The target is a bacterial ArsR family transcriptional regulator.

Target sequence: MKVKHLGQICVGPSISKAEIQKANKVLDKIEEIYEAETFLETLSGETRLKLVLLLQQMKELCVCDMADILGTSVSATSHQLKKLRDTNIVDTRRKSQTIYYSLKDKKKIDNILTTLNLL

Starting binder sequence: HEEEPSEEEREEAAEDKAILLFAALRLMERLEAVRRRGDGSEEAREEEARLERGIDIALRLAANIFRNYF

Predicted structure:
Amino acid sequence: MKVKHLGQICVGPSISKAEIQKANKVLDKIEEIYEAETFLETLSGETRLKLVLLLQQMKELCVCDMADILGTSVSATSHQLKKLRDTNIVDTRRKSQTIYYSLKDKKKIDNILTTLNLL
Amino acid sequence: HEEEPSEEEREEAAEDKAILLFAALRLMERLEAVRRRGDGSEEAREEEARLERGIDIALRLAANIFRNYF
């Protein structure tokens, strides 16, 4: 297969399939480290941790109820929930005109919260 | 008495532990950088607290994996 890049022609692959698979396993681990870093930082935000605790206790909630409970604006709460969704900590479900948030992997979150002595 | 983990489960747990420790090292590096800038703003203080919590979570989860699989 030929790939033209910046006036160069690359004929690939020039290495074996086994070597390509080994390189991909290394790259996969780096990606996993970045994902873990992002997950840890996202969960460690004060407001986001409170939201996770609420969802652990109440199964699912709409943004307005969470904002009311935390005493924050709907806009600020929605921003924090987006960060949780982007890192796959929460899922959404639409019922009529209302969007409900819930934990995507409750077992994983329960394990983390127990480890932190919050359950 | 709990069932002993398989060799495959121990290998997966070891990989998960390593990933958590490397992620913690990255957070520590960022924490040190934030502390060196030390501008004292509320934003900087919040970032430090967030990074400290992330490190604590990672280390506690890694310790839990060690206890449960090794």

Every structure and outcome described here reflects a computational prediction of the interface, not a laboratory result.

## Design 1: L61F/N64T

The starting binder serves as the reference. In its second helix, Leu61 packs against the target's Ile112 and Thr115, and Asn64 grazes Thr115. Once L61F/N64T is made, the predicted interaction is undermined, and the binder has no reliable placement. Phenylalanine may be too bulky here, though the threonine could also contribute.

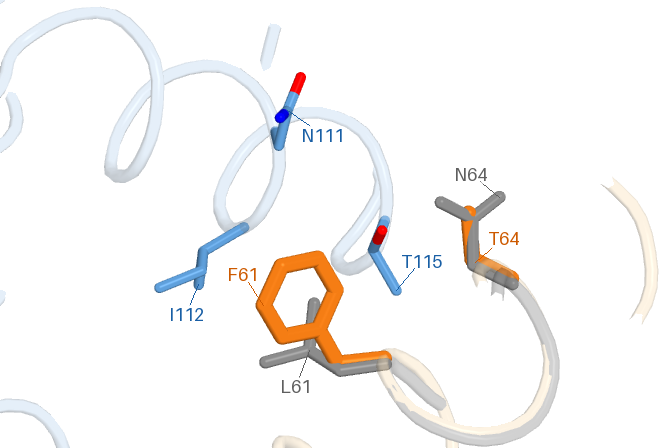
L61F/N64T near target Asn111, Ile112 and Thr115, with old side chains gray, new ones orange and target residues blue. Here and below, any dashes link polar atoms that lie close in one sampled model; the discussion ignores those that don't recur across predictions.

## Design 2: E15A/R50S

Binder Glu15 forms a salt bridge with target Lys29. Binder Arg50 lies against the target's Glu41, Ser44 and Gly45, pairing with Glu41 but approaching the like-charged Arg48. The E15A/R50S change seems to do little to predicted binding, and the reference stays. Ala15 only brushes Lys29, while Ser50 hydrogen-bonds to the Ser44 backbone. That bond and relief from repulsion may offset the lost salt bridges.

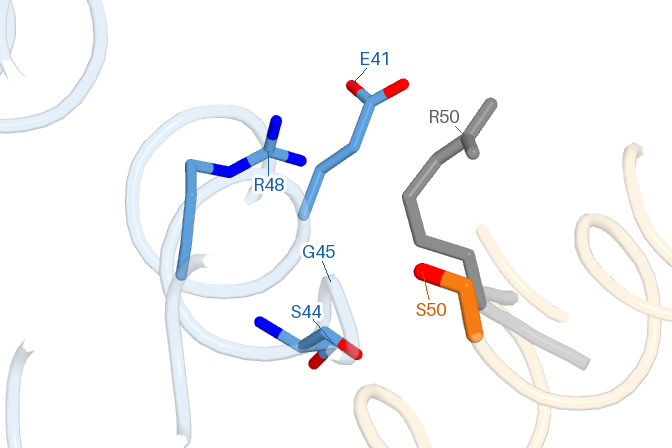
R50S beside target Glu41, Ser44, Gly45 and Arg48.

## Design 3: R50K/I57L/L61F

Alongside the binder's Arg50 and Leu61, this design alters Ile57, which packs against target Leu40 and Leu116. Carrying R50K/I57L/L61F, the modeled complex appears far less stable than the reference. No dependable pose emerges. Charge and hydrophobicity are conserved, so shape may be the problem; L61F is a suspect again, but is not isolated.

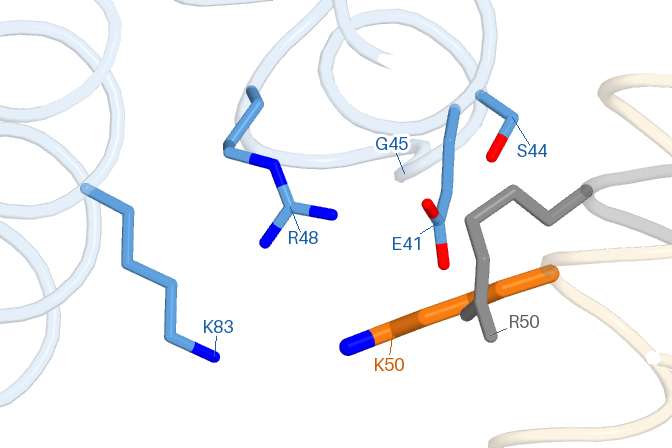
R50K with target Glu41, Ser44, Gly45, Arg48 and Lys83.

## Design 4: I19L/R60K

Ile19, in the binder's first helix, rests on target Glu32 and Ile33, while binder Arg60 skims target Thr115, Leu116 and Asn117. Applied to this binder, I19L/R60K is predicted to be detrimental to binding. The docking becomes uncertain, so contacts cannot explain why such conservative mutations cost something.

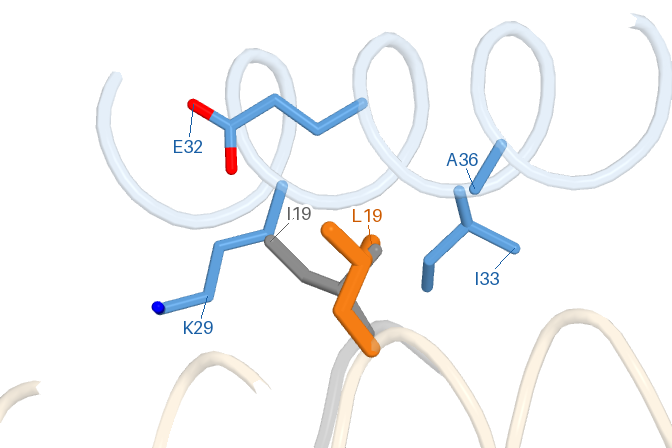
I19L near target Lys29, Glu32, Ile33 and Ala36.

## Design 5: R53F

Binder Arg53 packs against target Ser44 and hydrogen-bonds to its backbone. What is modeled here is R53F alone, and it appears to impair binding. The pose is unresolved, but a phenyl ring cannot donate a hydrogen bond, which suggests that this site favors a polar partner.

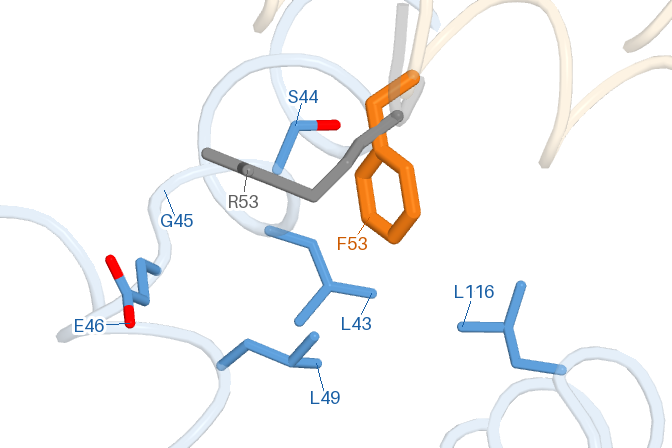
R53F among target Leu43, Ser44, Gly45, Glu46, Leu49 and Leu116.

## Design 6: R26K/R30E/A58F

Binder Arg26 packs against target Tyr34 and Glu37 and forms a salt bridge with the latter. Binder Arg30 pairs with target Glu37 and Glu41, and binder Ala58 touches target Leu40. Introducing R26K/R30E/A58F is expected to lower binding sharply, leaving no credible pose. Glu30 would face an acidic patch and Phe58 could crowd Leu40; either might account for the loss.

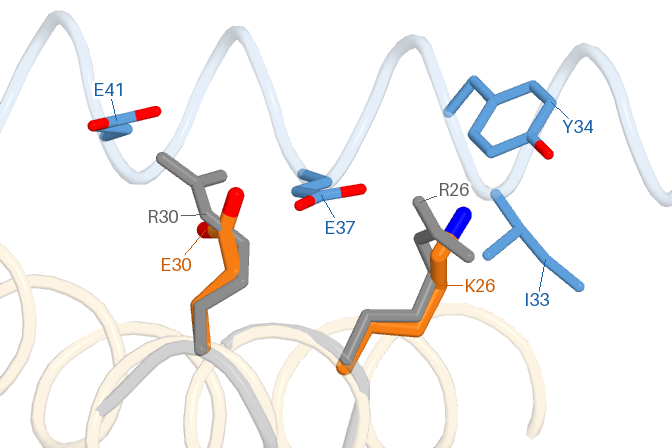
R26K/R30E overlaid on the reference pose, with target Ile33, Tyr34, Glu37 and Glu41.

## Design 7: F22M/R53K/A58W

Binder Phe22 sits against target Ile33, while the binder's Arg53 and Ala58 meet target Ser44 and Leu40, respectively. Once F22M/R53K/A58W is made, the predicted interaction is severely undermined, with no settled arrangement. Tryptophan in a space that held a methyl group is a plausible cause, though the other mutations may share the cost.

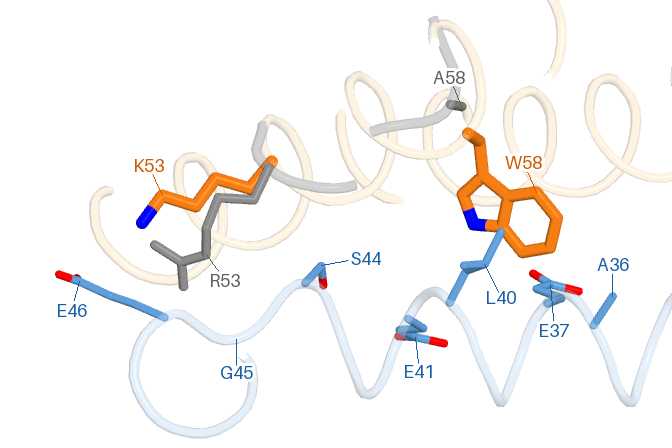
R53K/A58W near target Ala36, Glu37, Leu40, Glu41 and Ser44 through Glu46.

## Design 8: R26P/R60Q/L61N

The binder's Arg26 pairs with target Glu37, its Arg60 lightly contacts the target's C-terminal end, and its Leu61 covers target Ile112 and Thr115. The R26P/R60Q/L61N change seems to hurt predicted binding badly. The binder finds no clear position. Proline removes a charge and may distort the first helix, while asparagine is a poor match for a nonpolar patch.

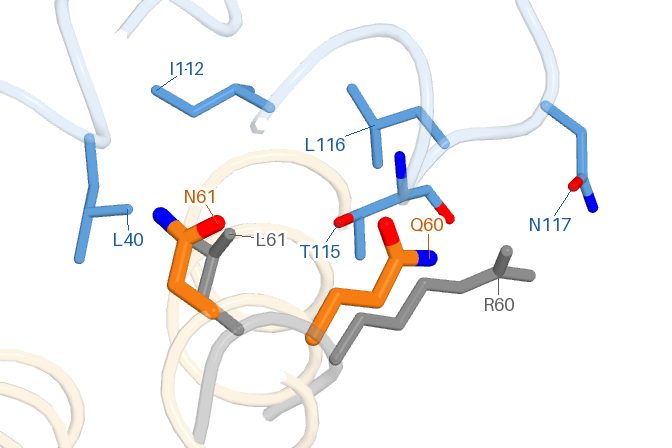
R60Q/L61N overlaid on the reference pose, with target Leu40, Ile112, Thr115, Leu116 and Asn117.

## Design 9: F22N/R26Y/A58K

These mutations replace binder Phe22 on target Ile33, binder Arg26 on target Tyr34 and Glu37, and binder Ala58 on target Leu40. Carrying F22N/R26Y/A58K, the modeled complex appears much less stable than the reference. Without a trustworthy pose the cause is open, but tyrosine cannot keep the salt bridge, and lysine would bring bulk and charge to Leu40.

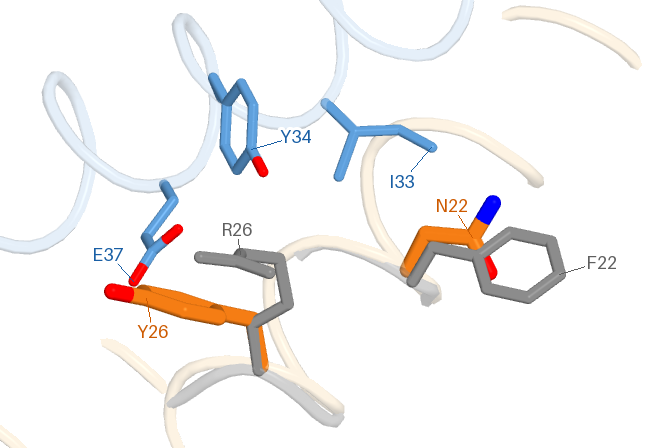
F22N/R26Y overlaid on the reference pose, with target Ile33, Tyr34 and Glu37.

## Design 10: I57M/N64H

Binder Ile57 contacts target Leu40 and Leu116, and binder Asn64 only just reaches target Thr115. Applied to this binder, I57M/N64H is predicted to be beneficial for binding, and it becomes the reference.

Met57 keeps Leu116 and trades Leu40 for target Leu43, while His64 packs against Thr115. The binder's Arg60 and Leu61 now also pack against Leu116, and Arg60 hydrogen-bonds to its backbone. Binder Arg53 loses its packing on target Ser44 but retains the hydrogen bond. Methionine's flexible reach and histidine's ring may together seat the second helix better.

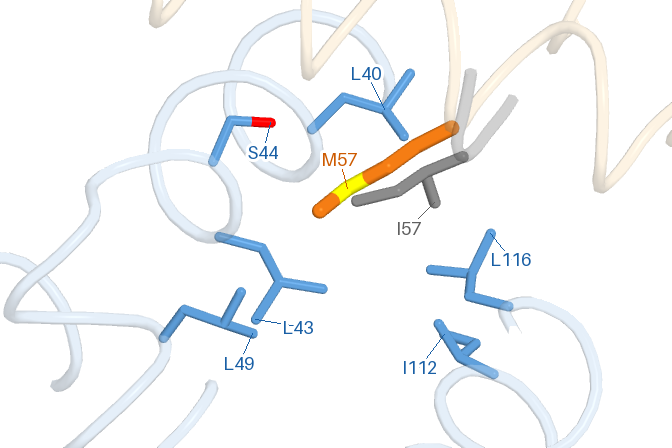
I57M among target Leu40, Leu43, Ser44, Leu49, Ile112 and Leu116.

## Design 11: R53L/G54Y

Binder Arg53 hydrogen-bonds to the backbone of target Ser44, and binder Gly54 bonds to Ser44 through its own backbone. The mutations modeled here are R53L/G54Y, and they appear to impair binding greatly. The placement is unreliable. Leucine cannot supply arginine's bond, and tyrosine probably does not fit where the chains approach so closely.

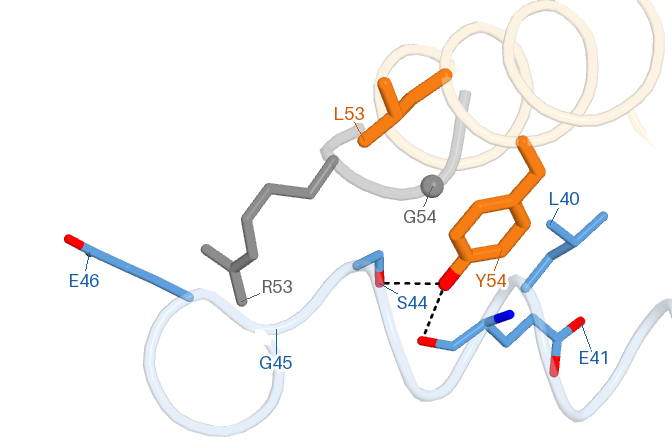
R53L/G54Y near target Leu40, Glu41, Ser44, Gly45 and Glu46.

## Design 12: A23L/R60I

Binder Ala23 nestles against target Ala36 and Glu37, and binder Arg60 holds target Leu116 through packing and a backbone hydrogen bond. Introducing A23L/R60I is expected to lower binding substantially, and no convincing complex forms. Leucine may push the facing helices apart, while isoleucine gives up the hydrogen bond.

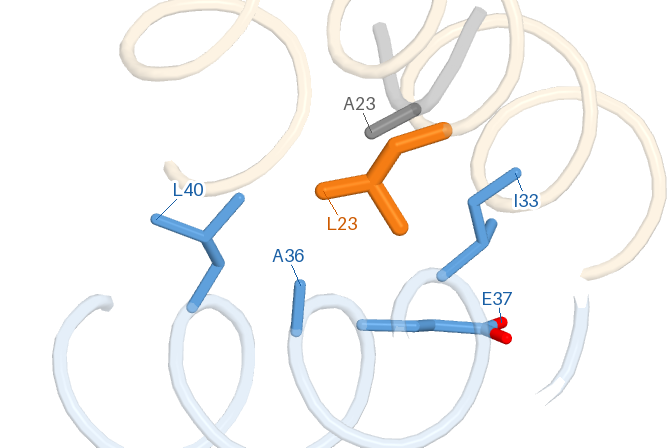
A23L facing target Ile33, Ala36, Glu37 and Leu40.

## Design 13: E15Q/R50Y

The binder's Glu15 and Arg50 form salt bridges with target Lys29 and Glu41, respectively. Once E15Q/R50Y is made, the predicted interaction is strongly undermined and the pose becomes indeterminate. Design 2 tolerated losing both charges, so charge alone is an unlikely explanation. A rigid tyrosine may fit poorly beside target Ser44 and Gly45.

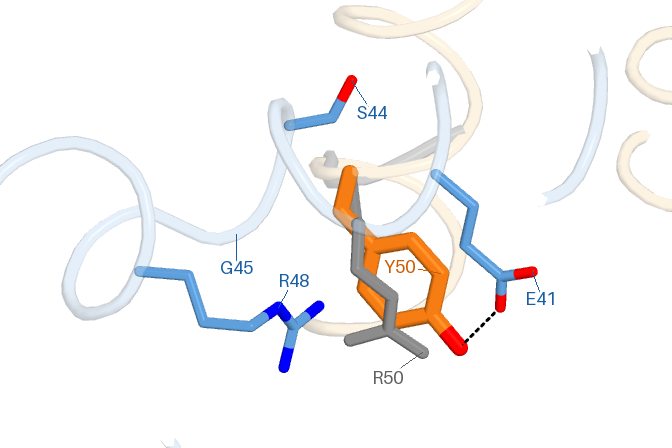
R50Y beside target Glu41, Ser44, Gly45 and Arg48.

## Design 14: E15W/I19M/L61M

Binder Glu15 pairs with target Lys29, binder Ile19 lies on target Glu32 and Ile33, and binder Leu61 spans target Ile112, Thr115 and Leu116. The E15W/I19M/L61M change seems to hurt predicted binding considerably. No well-defined pose remains to show why. Methionine may not reproduce the fit of the branched side chains, or tryptophan may intrude at the polar edge.

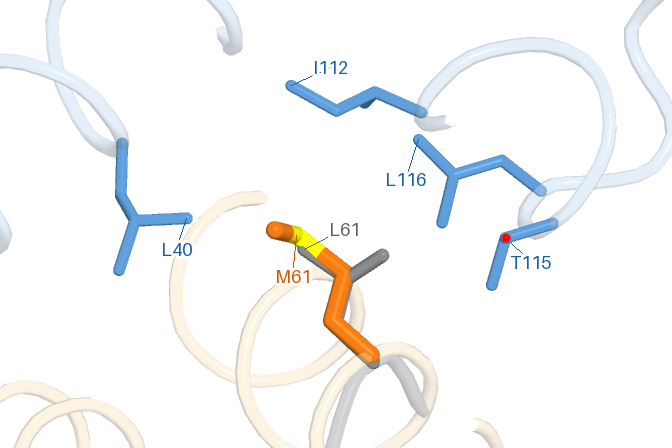
L61M near target Leu40, Ile112, Thr115 and Leu116.

## Design 15: G54A

Binder Gly54 contributes only its backbone hydrogen bond to target Ser44. Carrying G54A, the modeled complex appears more stable than the reference, and the mutation is carried forward. Ala54 keeps the bond and adds packing against target Leu40. Its methyl group likely fills a small gap, and alanine also favors a helix more than glycine does.

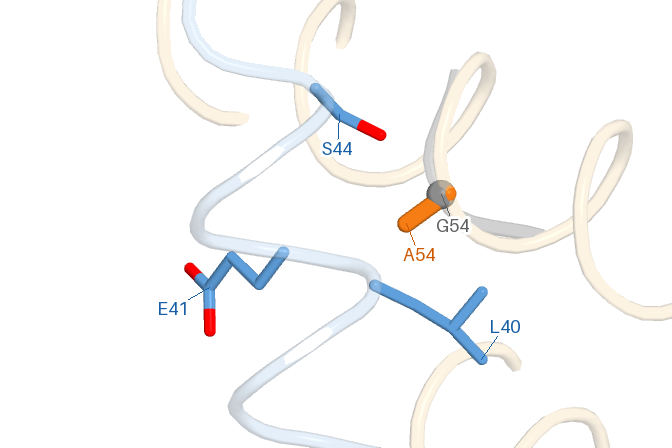
G54A with target Leu40, Glu41 and Ser44.

## Design 16: R53Q/A54D/R60Q

The binder's Arg53 and Arg60 bond to the backbone of target Ser44 and Leu116, respectively, while its Ala54 meets target Leu40 and Ser44. Applied to this binder, R53Q/A54D/R60Q is predicted to be highly detrimental to binding. The docking is no longer dependable. Aspartate would put a negative charge near Leu40 and the target's Glu41, and the shorter glutamines may miss their backbone partners.

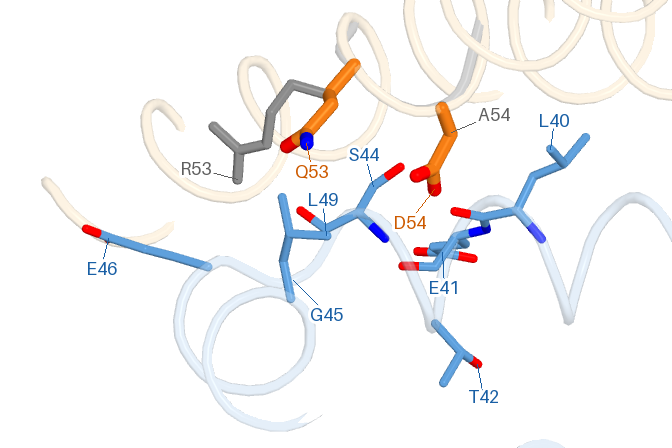
R53Q/A54D overlaid on the reference pose, with target Leu40 through Thr42, Ser44 through Glu46, and Leu49.

## Design 17: E15R/F22G/F66E

In the current reference, the binder's Glu15 and Phe66 make no consistent target contact, and its Phe22 packs against target Ile33. The combination modeled is E15R/F22G/F66E, and it appears to enhance binding, becoming the new reference.

Arg15 forms a salt bridge with target Glu32, Gly22 hardly reaches Ile33, and Glu66 has no lasting target contact. The new charge pair is the most visible explanation, although no design isolates it. The Phe22 ring is evidently dispensable in this setting.

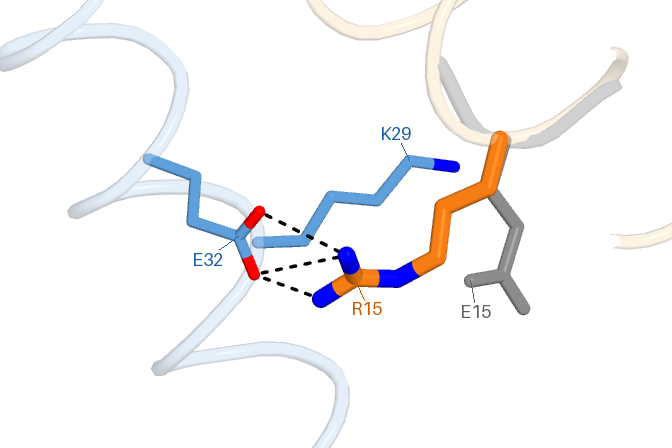
E15R near target Lys29 and Glu32.

## Design 18: R50S/M57L

Binder Arg50 pairs with target Glu41 and lies along target Ser44 and Gly45, while binder Met57 contacts target Leu43, Ser44 and Leu116. Introducing R50S/M57L is expected to lower binding markedly, so the reference stands.

Ser50 only grazes Glu41 and Ser44. Leu57 keeps Leu116 but shifts to target Leu40, which binder Ala58 now touches too, and binder Arg60 loses its hydrogen bond to Leu116. R50S was tolerated in design 2, which casts suspicion on M57L. However, the background differs, and here the serine lacks the backbone bond it made there.

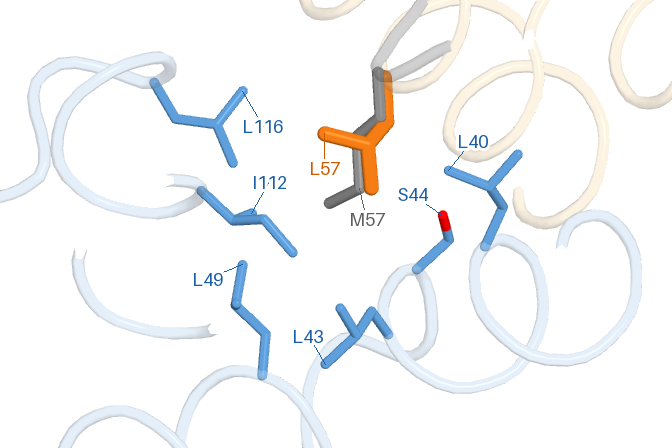
M57L among target Leu40, Leu43, Ser44, Leu49, Ile112 and Leu116.

## The resulting binder

Design 17 is the best overall, carrying E15R/F22G/G54A/I57M/N64H/F66E. It is predicted to bind far better than the starting binder, with a confidently modeled interface.

Final binder sequence: HEEEPSEEEREEAARDKAILLGAALRLMERLEAVRRRGDGSEEAREEEARLERAIDMALRLAAHIERNYF

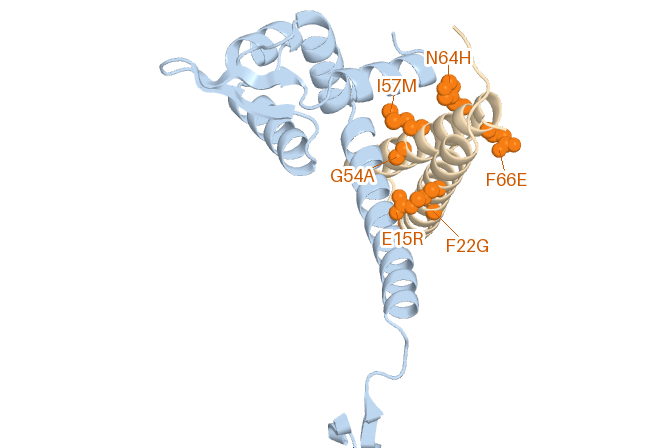
The final complex, with the target pale blue, the binder pale orange and side chains that differ from the start as orange spheres.

## What the target wants

The predictions favor positive charge along the target's acidic helix: binder Arg15 opposite Glu32, Arg26 opposite Glu37, and Arg30 opposite Glu37 and Glu41. Binder Arg50 also pairs with Glu41, though serine can stand in for it in one background. The binder's Arg53 and Arg60 supply long hydrogen-bond donors for the target backbone at Ser44 and Leu116.

Nonpolar contacts appear to depend on fit more than size. Binder Ile19 rests on target Glu32 and Ile33, and binder Leu27 on target Glu37 and Leu40. Alanine suits binder position 23, facing target Ala36, and position 54, facing target Leu40. The favored second helix places Met57 against the target's Leu43 and Leu116, Leu61 against its Ile112 and Thr115, and His64 against Thr115.

The predictions argue against bulky residues at binder positions 23, 54 and 58, acidic ones at 30 and 54, proline within a contact helix, and nonpolar replacements at 53 and 60. Even conservative swaps at 19 and 61 appear only in designs that fare worse. Only the gain from G54A and the loss from R53F are isolated; the other preferences are inferred from contacts and combined mutations.